Side-chain substitutions in a nanobody against a ribbon-helix-helix protein

The starting design was a nanobody modelled with all three binding loops (CDRs) against a mostly helical surface of its target, a ribbon-helix-helix domain-containing protein from Pseudomonadota.

Target: MCYVFAGQSPESYDFISRSVRLGGHSTSVRLEAKFWTIIDDIAEKQHMTTGQFLSLLYDEATELHGEVSNFASLLRCSCVMYLSQPADVINTAKHQLRVQAH

Starting nanobody: EVQLVESGGGLVQPGGSLRLSCAASGFSIRLYTMAWYRQAPGKGRELVAGIFLNGSPEYADSVKGRFTISRDNAKNTLYLQMNSLRPEDTAVYYCAAQFLLGDLREGRFNYWGQGTLVTVSS

Backbone model:
């Protein structure tokens, strides 16, 4: 039964904190349960532990920007971007249209 | 604009070596699972090798021990070193990319290159 956002189970957006090692320091990361599910799935498919995956993202972000001031927000936005990856159809259509136009 | 451009294909004798390159533009490959696929004439596309975010590789059984996949995130480039080439390695080789997913099935890749031809013939 797919319907209104308010119909979600409360457990799906309960906050969960996990202790992770980032930049050589133990840090607590607090995210809604649904985001942890997405992150755990990505890490598993990448043959990494979730801690290893988070450390990779942290290091990449630090290398690009010099610092990471709000890692939880970075993770949520990354999950949204991952789930919102341009549908293969949309990216392919845009690529095809540009190629055809020239 | 997102592009993957393969290069390094050509004609080579059996037992020879080639190194394929795939230059990415319009995006950073850092958070992408990358792969090489190939398609021989009259056949479907098949996975050759994949490389995950942590640099771990996966190979098709037919190329294991002969081919090496690698990535250089600083140069935004994926490589395939092909050694001990055989006539059955003759194919068009494609570079492919997927954001974060880590699922090497063909339908799970968002971006594909145009391909580079490798011919192994005496």
């Amino acid at each position: 039964m797919c319907y209104v956002f308010a119909g979600q189970s409360p457990e799906s957006y309960d906050f969960i904190s996990r202790s992770v090692r980032l930049g050589g320091h133990s840090t607590s990361v607090r995210l809604e349960a649904k985001f942890w599910t997405i992150i755990d799935d990505i890490a598993e498919k990448q043959h990494m532990t979730t801690g290893q995956f988070l450390s990779l993202l942290y290091d990449e972000a630090t290398e690009l920007h010099g610092e990471v001031s709000n890692f939880a927000s970075l993770l949520r936005c990354s999950c949204v971007m991952y789930l919102s990856q341009p549908a293969d159809v949309i990216n392919t259509a845009k690529h095809q249209l540009r190629v055809q136009a020239h | 604009e997102v592009q993957l451009v393969e290069s390094g294909g050509g004609l080579v004798q059996p037992g020879g070596s080639l190194r394929l390159s795939c230059a990415a533009s319009g995006f950073s490959i850092r958070l992408y699972t990358m792969a090489w696929y190939r398609q021989a004439p009259g056949k479907g596309r098949e996975l050759v090798a994949g490389i995950f975010l942590n640099g771990s590789p996966e190979y098709a059984d037919s190329v294991k021990g002969r081919f090496t996949i690698s990535r250089d995130n600083a140069k935004n480039t994926l490589y395939l070193q092909m050694n001990s080439l055989r006539p059955e390695d003759t194919a068009v080789y494609y570079c492919a990319a997927q954001f974060l997913l880590g699922d090497l099935r063909e339908g799970r890749f968002n971006y594909w290159g145009q391909g580079t031809l490798v011919t192994v013939s005496s």

Numbering runs sequentially along each chain, without an antibody scheme. In CDR1, Arg30 formed salt bridges with target Glu60 and Glu63, and Leu31 rested on target Leu57. CDR2 lay over target Gln46 to Met48, while Phe99, Leu100 and Leu101 of CDR3 gathered around target Tyr82. All structures and effects on binding were computed, and none has been tested by experiment.

The variant p.Thr33Leu/p.Leu100Lys greatly reduced predicted binding. Thr33 had hydrogen-bonded to target Gln46, and Leu100 had nestled among target Ile42, Phe53 and Tyr82. The variant could not be placed reliably. Losing a hydroxyl or putting a charge in a hydrophobic site could each have been responsible.

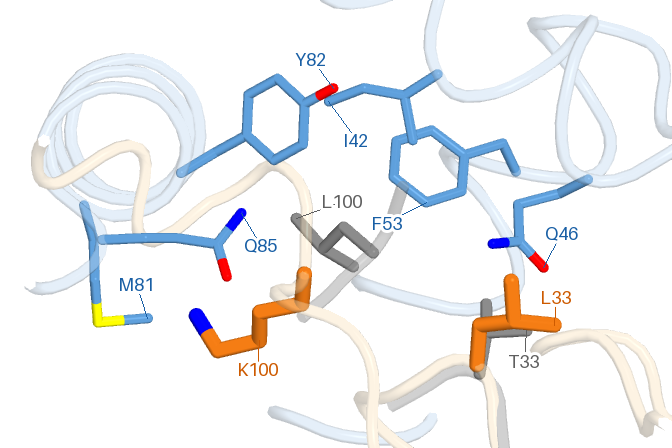
The p.Thr33Leu/p.Leu100Lys variant laid onto the earlier pose near target Ile42, Gln46, Phe53 and Tyr82, with old side chains gray, new ones orange and target residues blue. Only one of the repeated predictions is pictured each time, with dashes for its possible hydrogen bonds; a bond that most other predictions lack is treated as absent in the text.

With p.Leu53Pro alone, the modelled interaction became far weaker. Binder Leu53 had touched target Gln46 and Leu56 and bonded to Gln46 through its backbone. Proline has less reach, lacks an amide hydrogen and constrains the loop, which may explain why no dependable pose emerged.

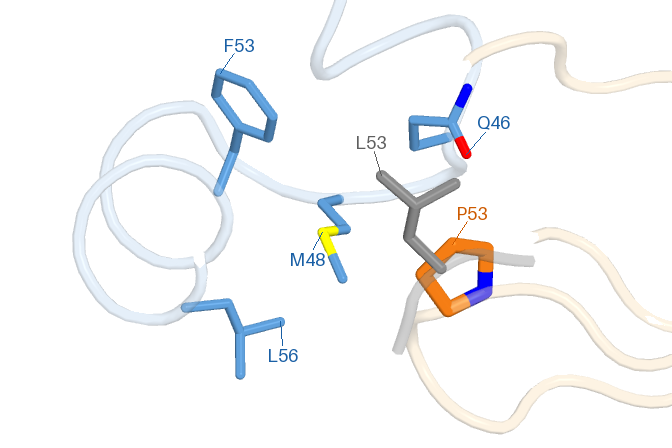
The p.Leu53Pro substitution with target Gln46, Met48, Phe53 and Leu56.

Predicted affinity was much lower for p.Phe52Thr/p.Leu100Asp. Binder Phe52 had covered target Gln46 and His47, a surface that threonine would struggle to span, and aspartate brought a charge to Leu100's nonpolar site. The pose was uncertain, and the two effects could not be separated.

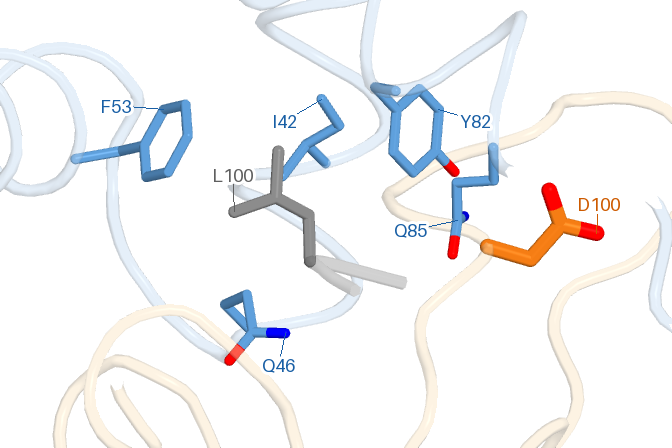
The p.Leu100Asp substitution laid onto the earlier pose, with target Ile42, Phe53 and Tyr82.

Combining p.Phe52Asn/p.Gly102Glu sharply reduced predicted binding. The ring at binder position 52 was removed, while Gly102, which had only grazed target Lys45 and Gln46, acquired a charged side chain. No reliable pose showed the consequences, but lost packing or a less flexible CDR3 was plausible.

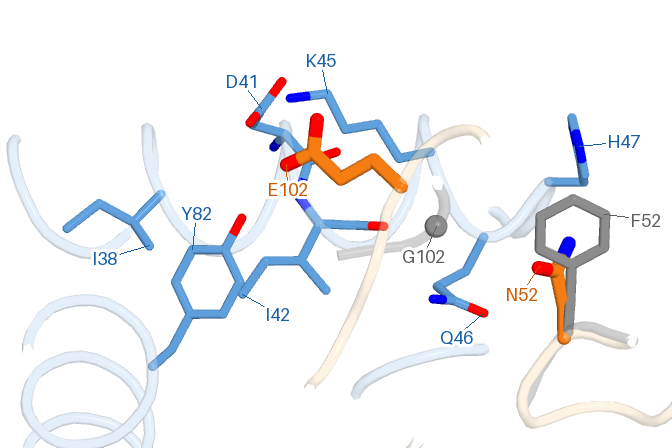
The p.Phe52Asn/p.Gly102Glu substitutions with target Lys45, Gln46 and His47.

The pair p.Phe99Ile/p.Gly102Leu gave a far weaker modelled interaction. Binder Phe99 had lain against target Met81, Tyr82 and Gln85. Isoleucine is hydrophobic but lacks that flat face, and leucine may have crowded the loop at position 102. The variant's placement remained unresolved.

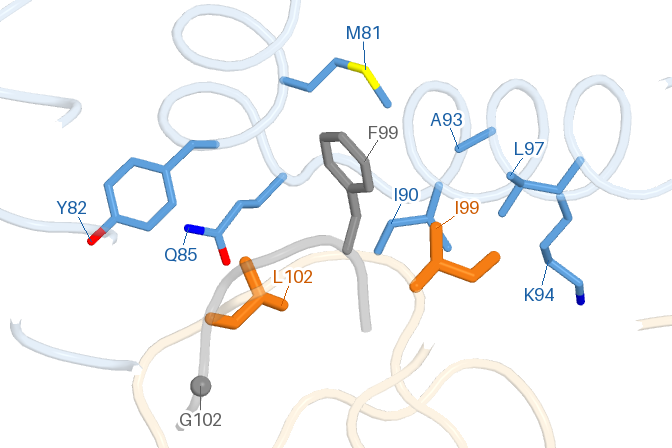
The p.Phe99Ile/p.Gly102Leu substitutions with target Met81, Tyr82 and Gln85.

With p.Glu58Asp/p.Leu101Arg, predicted binding improved, and this variant replaced the start as the best design so far. Leu101 had leaned on target Lys45 and Tyr82, whereas Arg101 lay along target Gln85 and hydrogen-bonded to its backbone. A long hydrogen-bond donor suits a loop with accessible carbonyls. Binder position 58 made no consistent contact before or after, so arginine was the likelier contributor, although it was not tested alone.

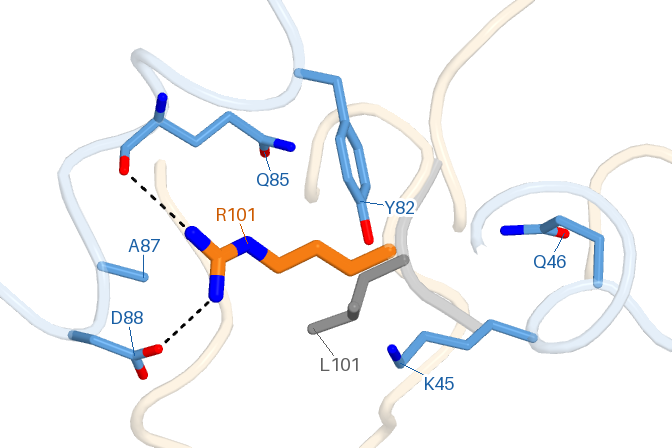
The p.Leu101Arg substitution with target Lys45, Tyr82 and Gln85.

On that background, p.Phe99Leu/p.Leu100Asn left predicted affinity much lower. It removed the ring beside target Met81 and Tyr82 and put a polar amide where leucine had met target Ile42 and Phe53. No trustworthy pose resulted, probably because the central hydrophobic packing was disrupted.

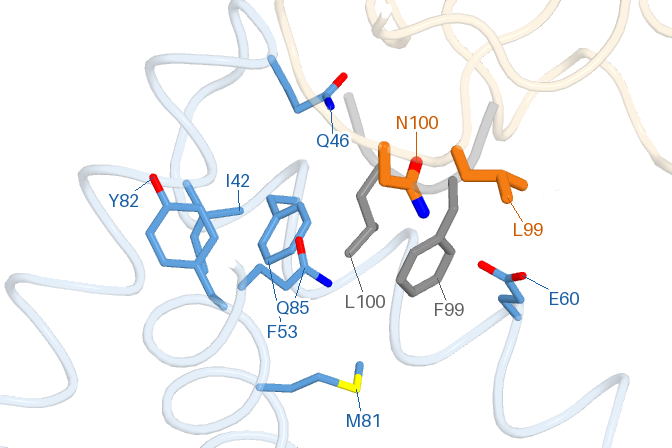
The p.Phe99Leu/p.Leu100Asn substitutions with target Ile42, Phe53, Met81 and Tyr82.

Predicted binding was essentially unchanged by p.Arg30Val/p.Asn110Tyr, which was not kept. Val30 touched target Leu56 and Glu60 but gave up arginine's salt bridge to Glu60. Tyr110 rested on target Pro86 and His95, where asparagine had hardly reached the target. The pose shifted, and the backbone of binder Arg101 gained a bond to target Gln46, so gains and losses may have cancelled.

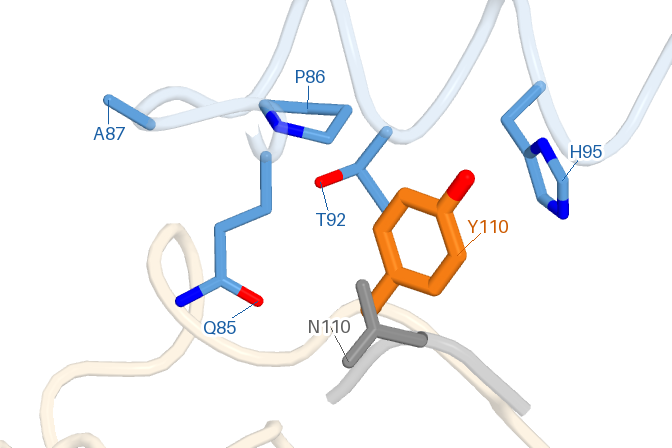
The p.Asn110Tyr substitution with target Gln85, Pro86 and His95.

The single substitution p.Leu31Val strengthened the modelled interaction and was carried forward. Valine kept the contact with target Leu57 and added one with Glu60, while the backbone of binder Arg101 gained a hydrogen bond to target Gln46. The shorter side chain may have let the nanobody settle more snugly against the helices.

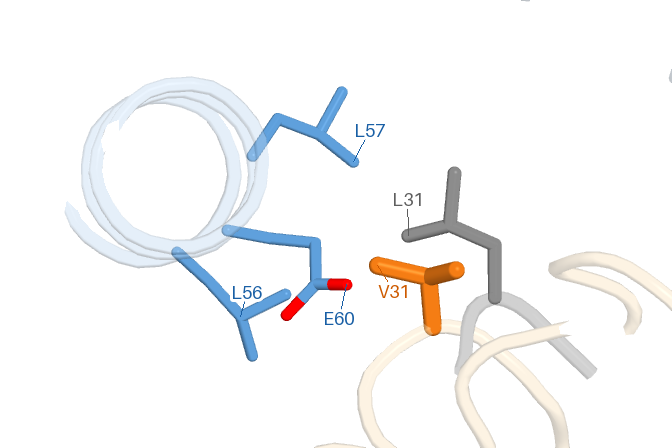
The p.Leu31Val substitution with target Leu56, Leu57 and Glu60.

After p.Phe52Tyr, predicted affinity stayed about the same, and phenylalanine was retained. Either ring sat against target His47, suggesting that the hydroxyl added little. Binder Arg101 lost its bond to the target Gln85 backbone without evident cost.

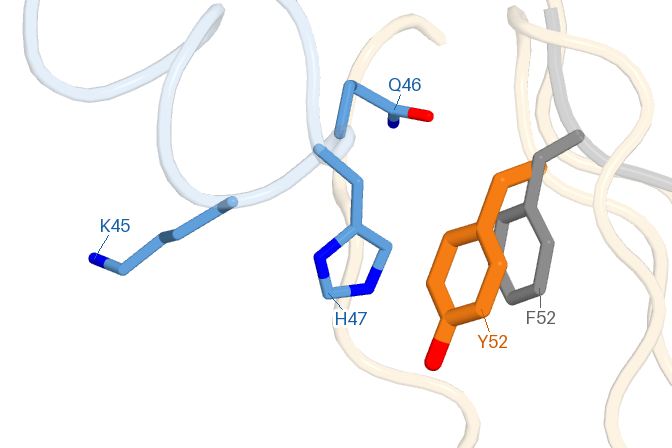
The p.Phe52Tyr substitution with target Lys45, Gln46 and His47.

The variant p.Asn54Ser/p.Asn110Pro greatly improved predicted binding and became the best design so far. Asn54 had bonded to the target His47 backbone and touched Met48; the smaller serine bonded to the Gln46 backbone and touched His47. Pro110 fitted against target Gln85, Pro86 and Ala87, a loop that asparagine had only skimmed, and may also have stiffened CDR3. Binder Arg101 lost a bond to the target Pro86 backbone. Neither substitution could be credited alone.

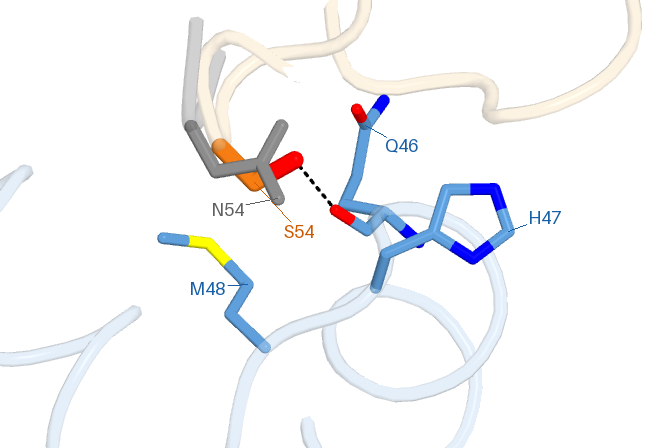
The p.Asn54Ser substitution with target Gln46, His47 and Met48.

Adding p.Leu53Val/p.Phe109Leu lowered predicted affinity. Binder Val53 kept its backbone bond to target Gln46 but no longer reached target Phe53, suggesting that leucine's length mattered. Leu109 brushed target Ala87 to Val89, where phenylalanine had made no lasting contact. New bonds from binder Arg101 to the backbones of target Tyr82 and Leu83 did not compensate.

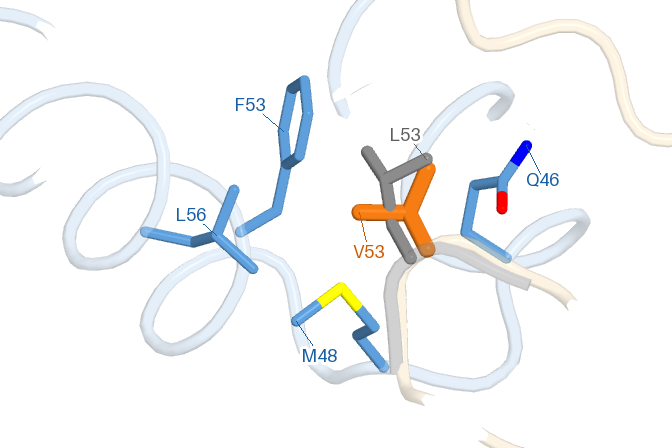
The p.Leu53Val substitution with target Gln46, Phe53 and Leu56.

The modelled interaction was far weaker with p.Phe99Thr. Threonine hydrogen-bonded to target Gln85 but lost the ring's packing against Ser78, Met81 and Tyr82. Other contacts rearranged: binder Val31 moved from target Leu57 to Leu56, binder Ser54 gained hydrogen bonds, and binder Arg101 lost its hold on target Gln46 and Tyr82. This isolated change suggested that polar bonds could not replace the aromatic packing.

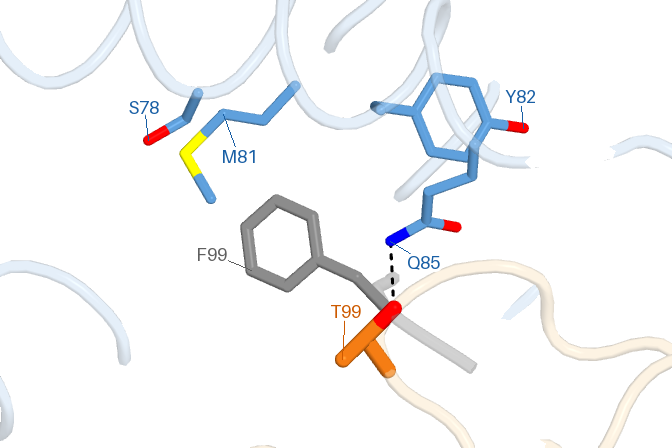
The p.Phe99Thr substitution with target Ser78, Met81, Tyr82 and Gln85.

Predicted binding fell steeply with p.Leu100Pro/p.Gly102Asn. Leu100 had supplied both hydrophobic bulk and a backbone bond to target Gln46, and proline could have compromised both. Replacing the flexible Gly102 may have added strain, though the pose was too uncertain to tell.

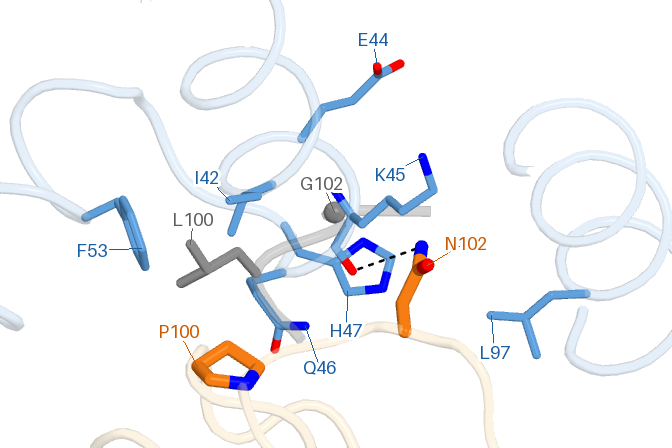
The p.Leu100Pro/p.Gly102Asn substitutions with target Ile42, Lys45, Gln46 and Phe53.

For p.Ser54His/p.Phe109Val, predicted affinity was much lower. Histidine preserved serine's bond to the target Gln46 backbone and its His47 contact, and also reached Met48. Val109 only grazed target Asp88, and binder Arg101 gained a bond to the target Tyr82 backbone. These contacts did not explain the loss.

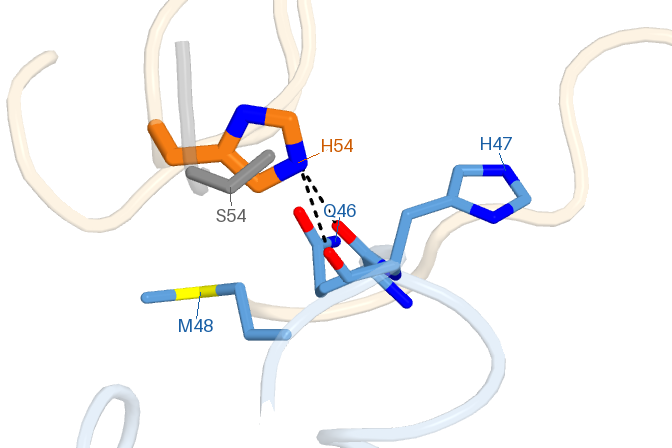
The p.Ser54His substitution with target Gln46, His47 and Met48.

The pair p.Ser28Glu/p.Pro110Asp made the modelled interaction far weaker. Ser28 had hydrogen-bonded to target Glu60, whereas glutamate set a like charge beside it. Asp110 kept only a faint touch on target Gln85 in place of proline's packing. Repulsion and lost packing may both have contributed, and binder Val31, Phe99 and Arg101 also lost contacts.

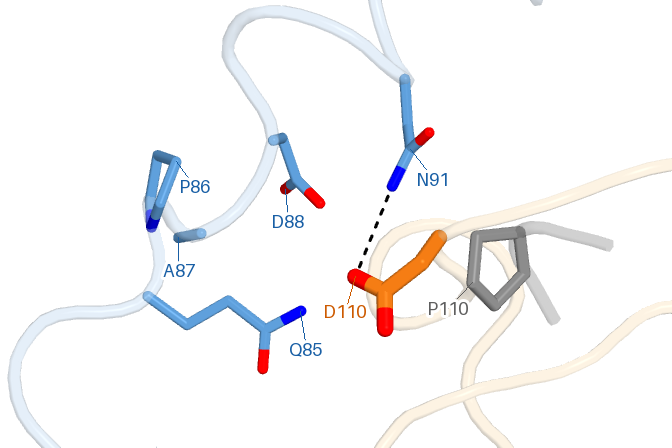
The p.Pro110Asp substitution with target Gln85, Pro86, Ala87 and Asp88.

The best design overall carried p.Leu31Val/p.Asn54Ser/p.Glu58Asp/p.Leu101Arg/p.Asn110Pro. Its interface was modelled with confidence, and its predicted binding was greatly improved over the start.

Final nanobody: EVQLVESGGGLVQPGGSLRLSCAASGFSIRVYTMAWYRQAPGKGRELVAGIFLSGSPDYADSVKGRFTISRDNAKNTLYLQMNSLRPEDTAVYYCAAQFLRGDLREGRFPYWGQGTLVTVSS

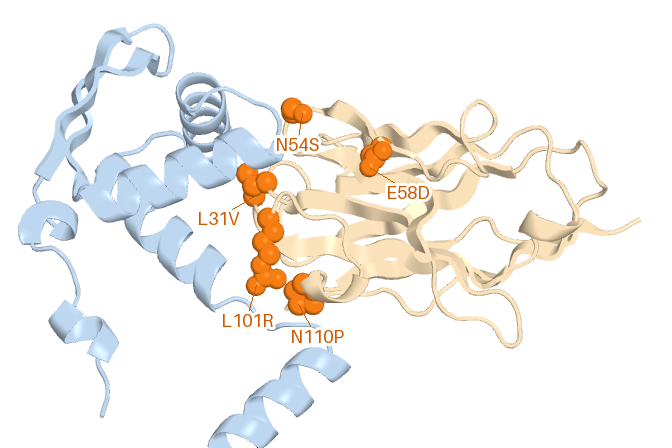
The whole final complex, with the target pale blue, the binder pale orange and side chains that differ from the start as orange spheres.

Against this target, the predictions favored a hydrophobic core on the binder: aromatic Phe99 against target Ser78, Met81 and Tyr82, Leu100 against target Ile42, Phe53 and Tyr82, and Leu53 reaching target Phe53 and Leu56. Either phenylalanine or tyrosine at binder position 52 could cover target His47. Target Gln46 was the polar hub, bonding with binder Thr33 and Ser54 and with the backbone at positions 53, 100 and 101.

Around that core, the predictions favored compact Val31 and, as members of paired changes, small polar Ser54, with Arg101 and Pro110 along the target loop at Gln85. They disfavored proline at binder position 53 and loss of the ring at 99. On the less direct evidence of combined substitutions, they also argued against polar residues or proline at 100, small polar residues at 52, replacing Gly102 or Phe109, and acidic side chains at 28 or 110.